Designing a nanobody against a TetR-like protein from Micromonospora arborensis

The target, a TetR-like C-terminal domain-containing protein from Micromonospora arborensis, has this sequence: MYLHFPDKQALIETVKIEFFADLAQTLADVTRDAPHDPVAMLRAAGQAYLGFAAARPGHYALMFHTARAEGTDTPNNVRAAGMDAFHQLVALAEAVVGEADAHDAATNLWLALHGRVSIRRTMPWFPMPDDATYVRDQVDALVHRSTR

The starting binder is a nanobody of 125 residues: DVQLVESGGGLVQPGGSLRLSCAASGRTSSRRIMGWFRQAPGKAREFVVAIDSYGFTIDAVSLEGRFTISRDNAKNTVYLQINSLRPEDTAVYYCASAREWEFITSEDLDGIAYWGQGTLVTVSS

The two are predicted to dock like this:
Amino acid sequence: MYLHFPDKQALIETVKIEFFADLAQTLADVTRDAPHDPVAMLRAAGQAYLGFAAARPGHYALMFHTARAEGTDTPNNVRAAGMDAFHQLVALAEAVVGEADAHDAATNLWLALHGRVSIRRTMPWFPMPDDATYVRDQVDALVHRSTR
Amino acid sequence: DVQLVESGGGLVQPGGSLRLSCAASGRTSSRRIMGWFRQAPGKAREFVVAIDSYGFTIDAVSLEGRFTISRDNAKNTVYLQINSLRPEDTAVYYCASAREWEFITSEDLDGIAYWGQGTLVTVSS
């Protein structure tokens, strides 16, 4: 019964959209504040992503939470915000690997960054390299693949 | 500047199918989102479906998957396949182009930079 309270689902959706927009801005700011070298910019983006997640871990977890109701899909506005944020990473990856490979490179980098954040949250005892080393290794793997 | 030209509209019977095309010309970008809106007589223009250059799509939930979008990046053209046509699908269908998904899914259409002139689809028995 919701006599005088806002719709909880609409509030959650608004919060998710805002966090995706903040992530998109965080990644977009890399081009303004980072070195001119495309590889260095992509590394800076990876580190900015990890910093974003570390600053508000509960909000980060909410961004990727999916309700497990039958037939319930992510609302279109949330999906749109998520893809706009992802496209910022695609744009940065494009400068490194070219247009044809950019989406796959960004996907692989995102999965690696997200996986690290998720495991750090759920298994904080698990040994991992520091953020800078991890990001460098992931970005360097993309560079090696693109130069074949 | 981008020019959008729709084609393929016409008169069809209920249960039939149509394929609409929208060709983009001018200063196109591989990262532009392209899609379809429609406006029935006396109603507001409403979102139908859109696609980015990487194949990600968003469609209006109320259309129950009867509308399928595809994209030919080499031709800068998007296609809308409309199946199982119903009288309520009668509308002018507009092609649209925007740089961000936010503008496509927003209730406020002011963020959409480019519109076509529209193509009429009439569904009647």

Residues are numbered sequentially along each chain, without an antibody numbering scheme. The site is helical, running mainly from target Asn76 to His103. In the starting design, the binder's CDR1 lies by target Ala91 and Glu99, CDR2 reaches from Asn76 past His87 to His103, and CDR3 covers Ala80, Met83 and Asp84. Every structure and effect here is a computed prediction, and none comes from a binding measurement.

The first variant changes binder arginine 31 to lysine in CDR1 and phenylalanine 56 to methionine in CDR2. Arg31 packs against target Ala91, and Phe56 against target Arg79 and Met83. Predicted binding is essentially unchanged, so the starting design stays. Lys31 forms salt bridges with target Glu94 and Glu99, Met56 keeps Met83 but lets go of Arg79, and binder Thr105 picks up target Asn76. Gains and losses may cancel, or each may simply be small.

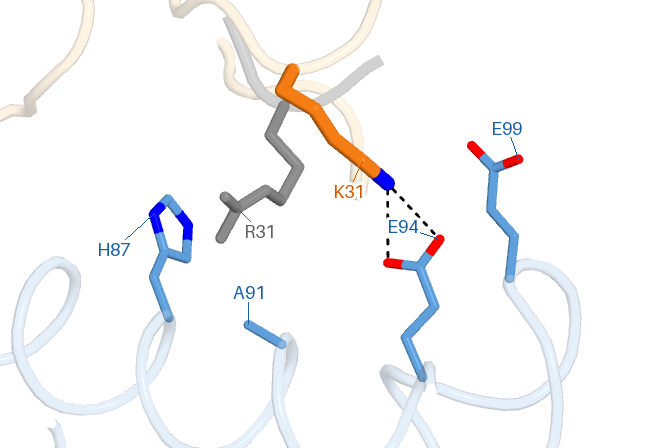
Arginine 31 to lysine beside target His87, Ala91, Glu94 and Glu99, with the old side chain gray, the new one orange and the target's residues blue. Throughout, dashed lines are the polar contacts of just the one model drawn; only those that persist from model to model count as bonds in the text.

The next variant changes arginine 31 to valine alone, replacing the long, charged side chain over target Ala91 with a short, branched one. Affinity is expected to stay about the same, and the change is not kept. Val31 makes no consistent contact with the target, which suggests that the starting interface depends little on this position.

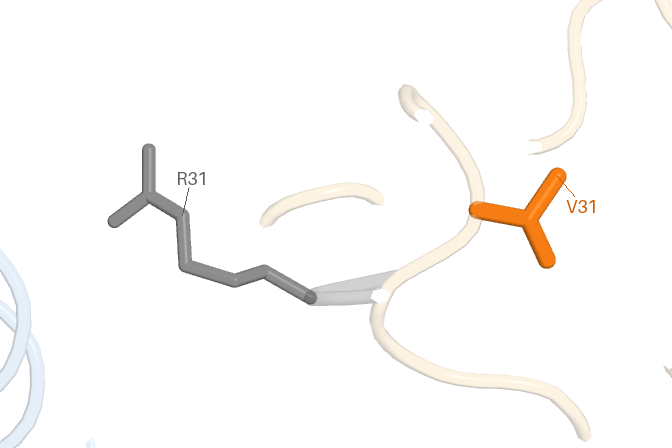
Arginine 31 to valine, with the old binder laid onto the new pose and no target residue close enough to be drawn.

Serine 30 to arginine in CDR1 is paired with aspartate 108 to glutamate in CDR3. Ser30 hydrogen bonds to target Glu99, while Asp108 has no lasting contact. Predicted binding is greatly improved, and this becomes the best design so far. Arg30 lies along Glu99 and forms a salt bridge with it, whereas Glu108 stays clear of the target. Giving an acidic residue a positive partner is the likely explanation, although the two changes are not tested separately.

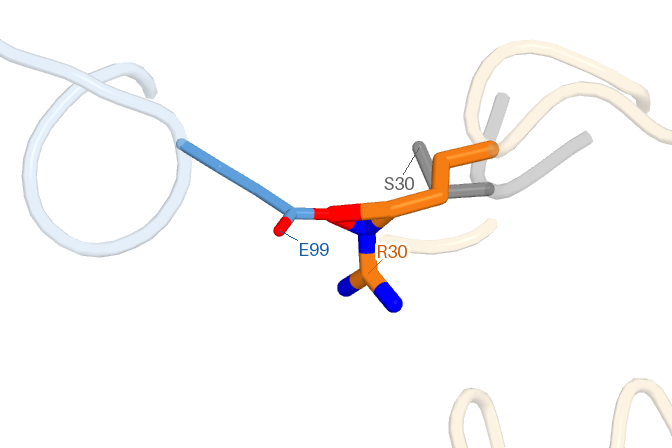
Serine 30 to arginine, shown with target Glu99.

On that background, isoleucine 58 to glutamate alters a CDR2 residue that rests on target Asn76, Arg79 and Ala80. The change is expected to reduce affinity severely and is dropped. The variant has no reliable modelled pose, so its contacts cannot be read. Although Arg79 might seem to invite an acid, the isoleucine probably fills a snug space where a carboxylate would be costly to bury.

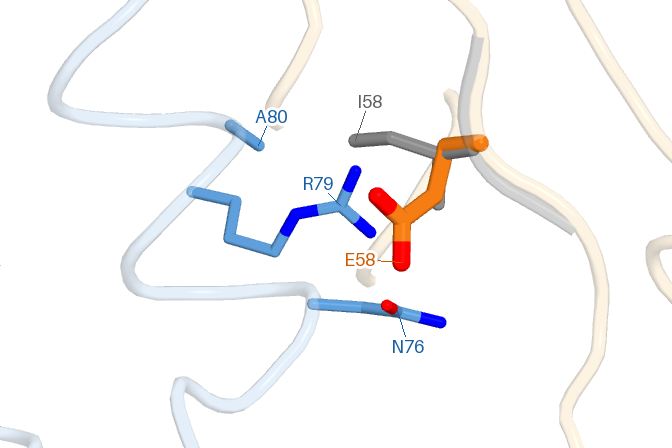
Isoleucine 58 to glutamate, with the variant laid onto the earlier design's pose beside target Asn76, Arg79 and Ala80.

In CDR3, glutamate 100 to glycine comes with tryptophan 101 to phenylalanine. Glu100 sits near the like charge of target Asp84, and Trp101 packs on Ala80 and makes a backbone hydrogen bond with Asp84. Predicted binding is reduced, and neither change is kept. Gly100 hardly reaches Asp84. Phe101 keeps the backbone bond and touches Ala80, Met83 and His87, while binder Ile104 takes over target Ala80 from Thr105, which shifts to target Asn77. Glycine may loosen the loop or the smaller ring may fit less well, but the contacts do not settle it.

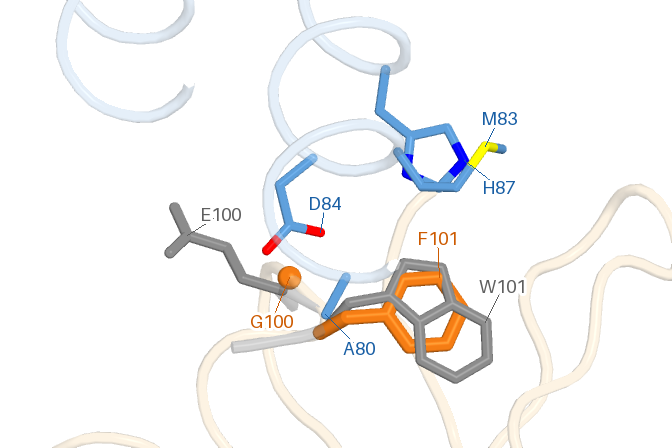
Tryptophan 101 to phenylalanine and glutamate 100 to glycine, with target Ala80, Met83, Asp84 and His87.

Glutamate 102 to isoleucine concerns another CDR3 residue with a backbone hydrogen bond to target Asp84. This single change is expected to enhance affinity, and it joins Arg30 and Glu108 in the best design so far. Ile102 keeps the bond and packs against target Asn77, which also gains a hydrogen bond with binder Thr105 and a backbone one with Ser106. Replacing an acid near Asp84 with a compact nonpolar group appears to let the loop settle onto the helix.

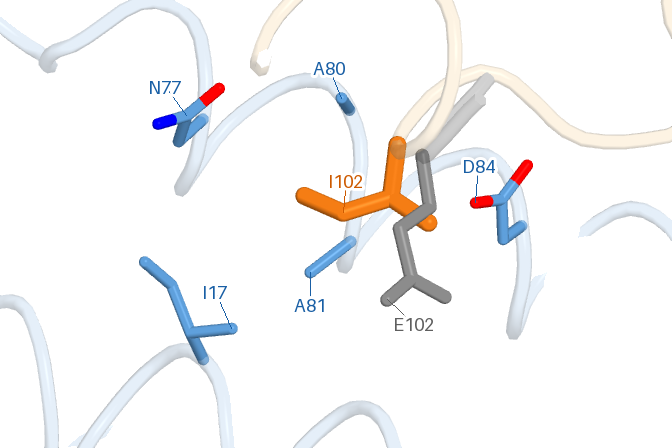
Glutamate 102 to isoleucine among target Ile17, Asn77, Ala80, Ala81 and Asp84.

The following variant changes glutamate 100 to tyrosine and leucine 109 to isoleucine, both in CDR3. Glu100 lies against target Asp84, acid beside acid, and Leu109 makes no regular contact. Predicted binding is improved, and both changes are carried forward. Tyr100 packs on Asp84, while Ile109 remains off the interface. Keeping the packing while removing the repulsion plausibly accounts for the gain, though an indirect effect of Ile109 cannot be excluded.

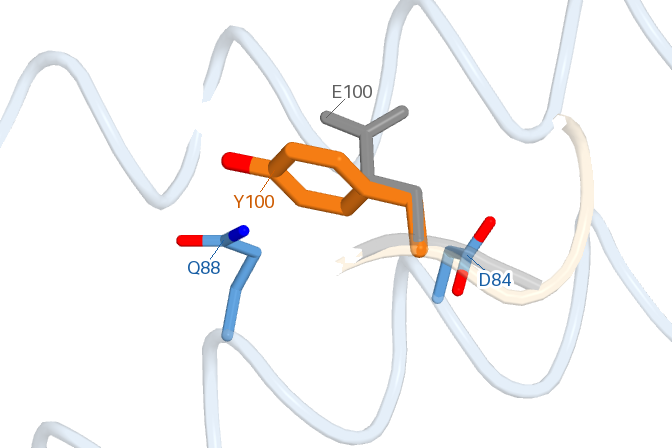
Glutamate 100 to tyrosine next to target Asp84 and Gln88.

Serine 106 to threonine adds a methyl group to the CDR3 residue that has a backbone hydrogen bond with target Asn77. Predicted binding is about the same, and serine stays. Thr106 only grazes Asn77, so that bond seems to contribute little by itself.

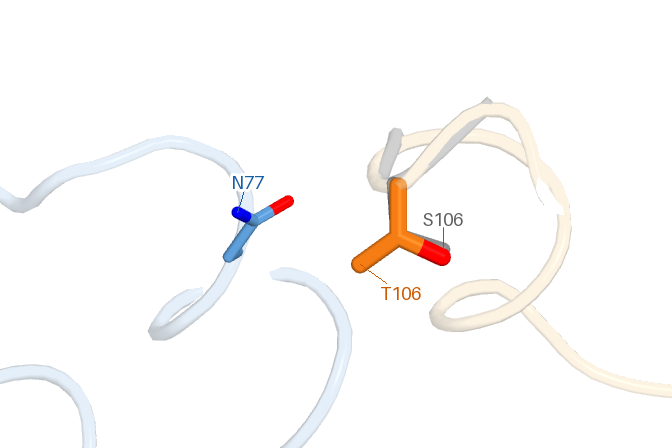
Serine 106 to threonine, shown with target Asn77.

Its neighbor is changed next, threonine 105 to aspartate. Thr105 packs against target Asn76 and Ala80 and hydrogen bonds to Asn77. A large reduction in affinity is expected, so threonine is retained. Asp105 scarcely touches Asn77, and binder Ile102 and Ser106 lose their hold on that residue too. A charged group that favors water and lacks threonine's methyl probably lifts this whole stretch of CDR3 away.

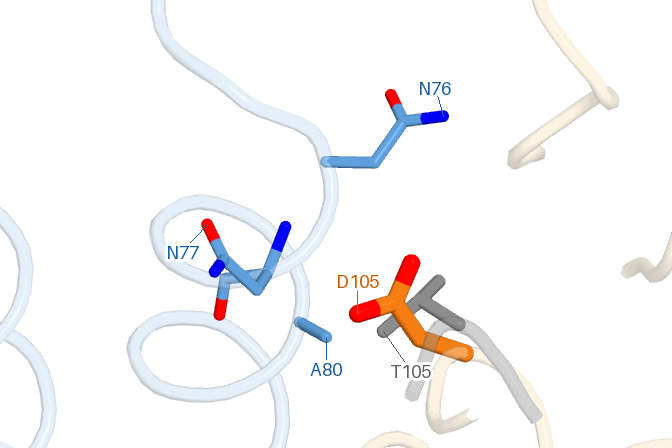
Threonine 105 to aspartate facing target Asn76, Asn77 and Ala80.

Another variant combines tryptophan 101 to phenylalanine with threonine 105 to isoleucine. Trp101 now covers target Ala80 and Met83 and keeps its backbone bond to Asp84, while Thr105 sits on Asn76 and Ala80 and bonds to Asn77. The pair is expected to reduce affinity and is set aside. Phe101 keeps those contacts and adds His87, which binder Tyr54 loses. Ile105 packs on Asn76, Asn77 and Ala80 but has no hydroxyl to bond with, and the Ser106 bond to Asn77 goes as well. The missing hydroxyl is a plausible cause, but so is Phe101, which has now appeared twice with reduced predicted binding.

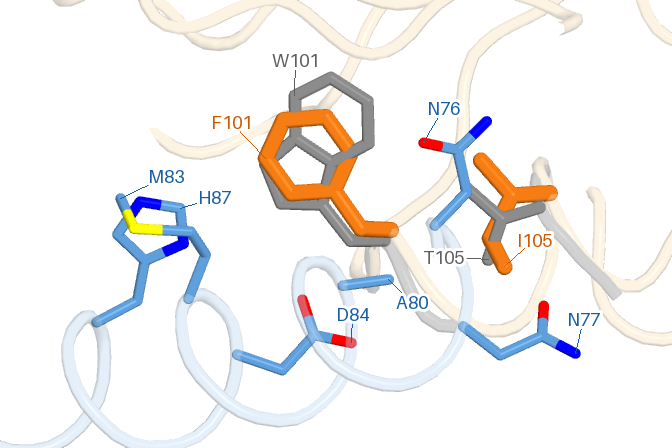
Tryptophan 101 to phenylalanine and threonine 105 to isoleucine, with target Asn76, Asn77, Ala80, Met83, Asp84 and His87.

Isoleucine 102 to tyrosine puts a ring where the binder packs on target Asn77 and makes a backbone bond to Asp84. Predicted binding is reduced, and Ile102 stays. Tyr102 preserves both interactions and even reaches target Ile17, so the contacts do not explain the loss. The ring may be too bulky to sit comfortably here.

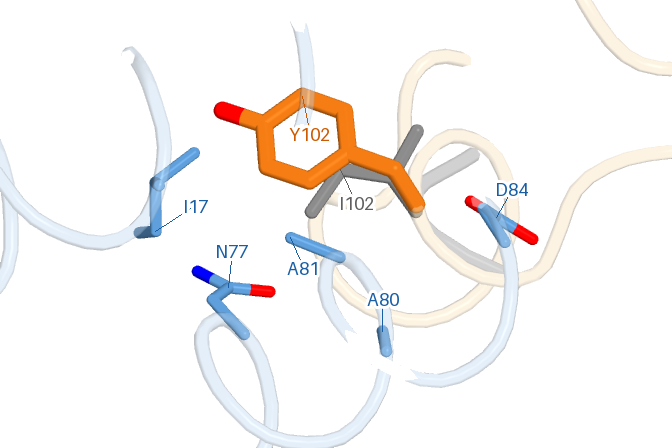
Isoleucine 102 to tyrosine among target Ile17, Asn77, Ala80, Ala81 and Asp84.

Tyrosine 100 to methionine exchanges the ring lying on target Asp84 for a flexible chain. This leaves predicted binding effectively unchanged, and the best design so far keeps its tyrosine. Met100 packs on Asp84 too, suggesting that a sizeable uncharged side chain is enough and that it need not be aromatic.

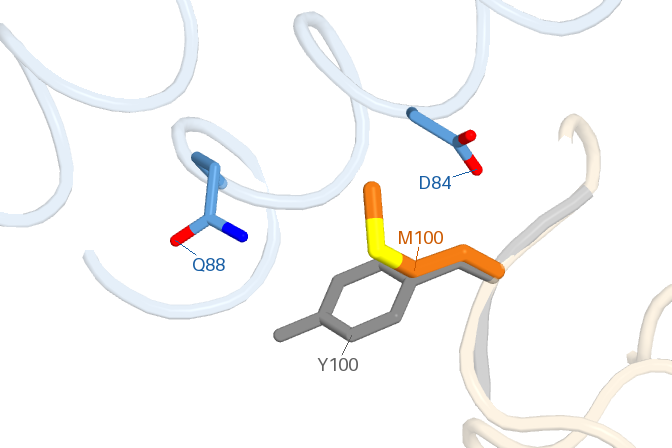
Tyrosine 100 to methionine next to target Asp84 and Gln88.

Back in CDR2, tyrosine 54 to phenylalanine accompanies isoleucine 58 to valine. Tyr54 packs against target His87, Val90 and His103, and Ile58 against Asn76, Arg79 and Ala80. Affinity is expected to fall, and the variant is not adopted. Phe54 keeps the tyrosine's partners, but Val58 holds only Asn76. That points toward the shorter residue at 58, without ruling out a role for the tyrosine hydroxyl.

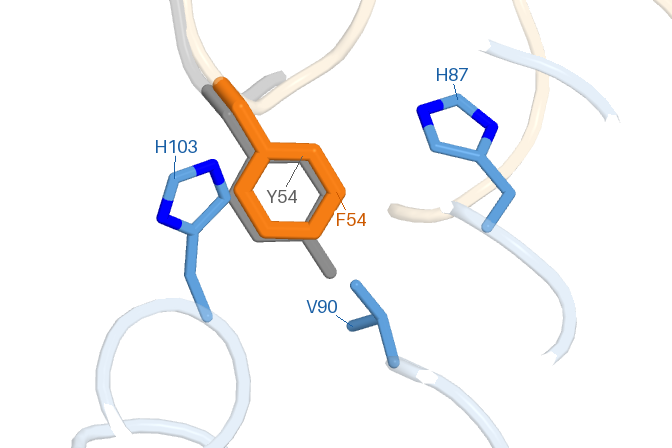
Tyrosine 54 to phenylalanine against target His87, Val90 and His103.

Tyrosine 54 to lysine is then tried with isoleucine 102 to phenylalanine. The old residues lie on target His87, Val90 and His103, and on Asn77 and Asp84, respectively. Predicted binding is sharply reduced, and both changes are discarded. No trustworthy pose emerges, so any explanation is tentative. Lysine would replace a broad packing surface with a charge, and phenylalanine may share the difficulty of tyrosine at 102.

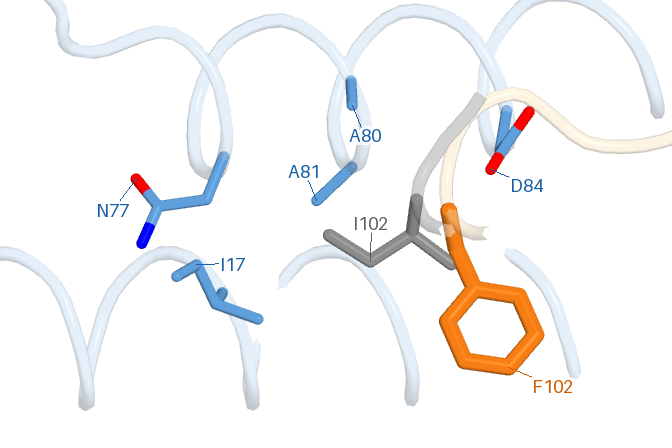
Isoleucine 102 to phenylalanine, with target Ile17, Asn77, Ala80, Ala81 and Asp84.

A further variant changes phenylalanine 56 to methionine and isoleucine 58 to leucine. Both old residues touch target Arg79, with Phe56 also on Met83 and Ile58 on Asn76 and Ala80. Together the changes are expected to reduce affinity, so the earlier residues stay. Met56 loses Arg79, Leu58 loses Asn76, and the backbone hydrogen bond between binder Thr57 and target Arg79 disappears. Since Met56 was tolerated alongside Lys31, leucine's different branching is the likelier cause, though it is not tested alone.

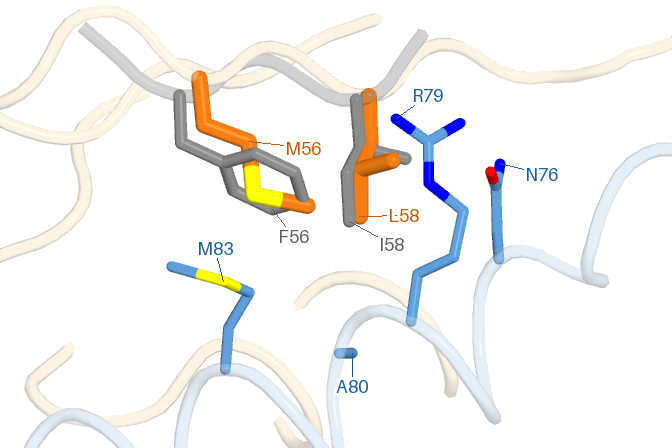
Isoleucine 58 to leucine and phenylalanine 56 to methionine, with target Asn76, Arg79, Ala80 and Met83.

Isoleucine 58 to asparagine and tyrosine 100 to valine replace the residue packed on target Asn76, Arg79 and Ala80 and the one packed on Asp84. Predicted binding is greatly reduced, and neither is retained. Asn58 hydrogen bonds to Arg79 but gives up the packing, Val100 makes only glancing contact with Asp84, and binder Thr105 leaves target Asn76. The new bond seems a poor trade for close packing in both loops.

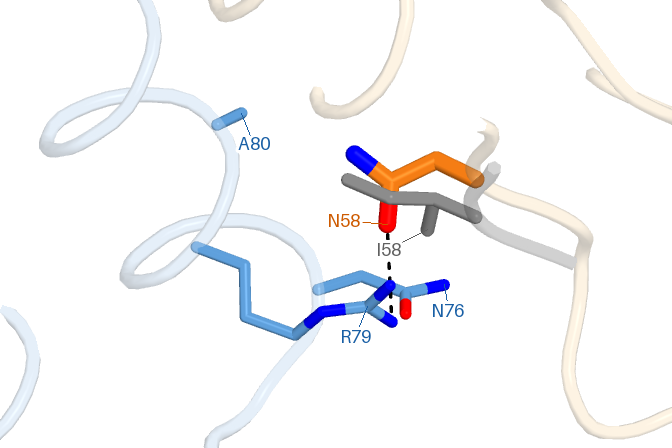
Isoleucine 58 to asparagine beside target Asn76, Arg79 and Ala80.

Isoleucine 58 to valine is also combined with tyrosine 100 to arginine, again starting from packing on target Asn76, Arg79 and Ala80 and on Asp84. The combination is expected to reduce affinity and is not kept. Arg100 forms a salt bridge with Asp84, but Val58 once more touches only Asn76. Both variants with Val58 lose packing and predicted affinity, making it the likely culprit and leaving the value of Arg100 open.

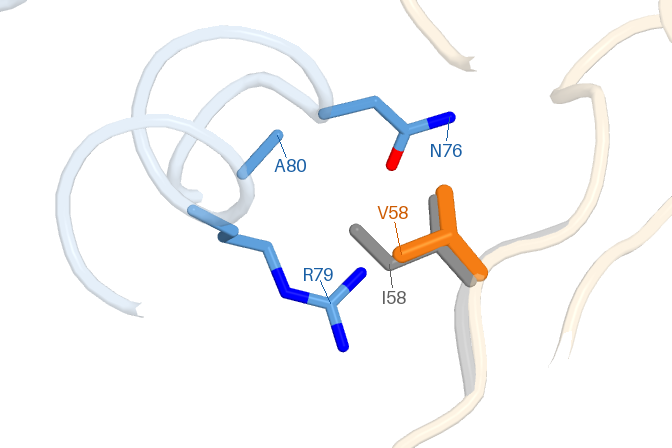
Isoleucine 58 to valine beside target Asn76, Arg79 and Ala80.

The best design overall carries serine 30 to arginine, glutamate 100 to tyrosine, glutamate 102 to isoleucine, aspartate 108 to glutamate and leucine 109 to isoleucine. Its predicted binding is greatly improved over the start, and its interface is modelled with confidence.

Its sequence is: DVQLVESGGGLVQPGGSLRLSCAASGRTSRRRIMGWFRQAPGKAREFVVAIDSYGFTIDAVSLEGRFTISRDNAKNTVYLQINSLRPEDTAVYYCASARYWIFITSEEIDGIAYWGQGTLVTVSS

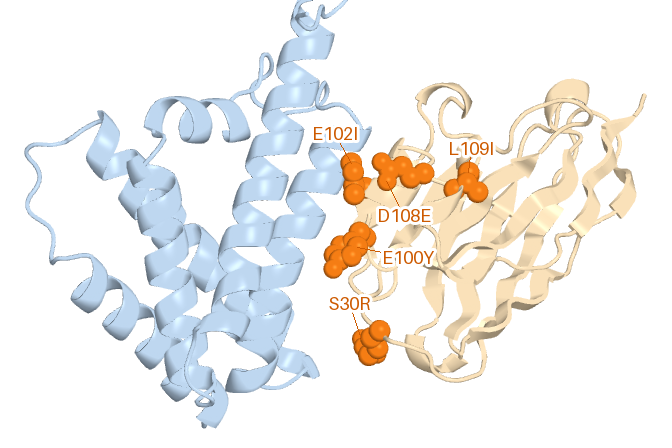
The whole final complex, with the target pale blue, the binder pale orange and the side chains that differ from the start as orange spheres.

Against this target, the predictions favor a positive partner for Glu99, supplied by binder Arg30. Binder Arg31 ends up bridging to target Glu94, although that position was tolerant in the starting design. In CDR2 they favor a ring at 54 over target His87, Val90 and His103, and especially isoleucine at 58 against Asn76, Arg79 and Ala80, since every variant replacing it has reduced predicted binding. Around these, binder Asp52 hydrogen bonds to target His87, Phe56 covers Arg79 and Met83, and Thr57 and Asp59 make backbone bonds with Arg79 and Asn76.

In CDR3, the predictions favor a sizeable neutral residue such as tyrosine or methionine at 100 over target Asp84, tryptophan at 101 over Ala80 and Met83, and isoleucine at 102 against Asn77, with the backbone bonds to Asp84 intact. Threonine suits 105, where it can both pack and hydrogen bond. They disfavor acids near target Asp84 or at binder positions 58 and 105, shorter or polar residues at 58, rings at 102 and, less certainly, lysine at 54.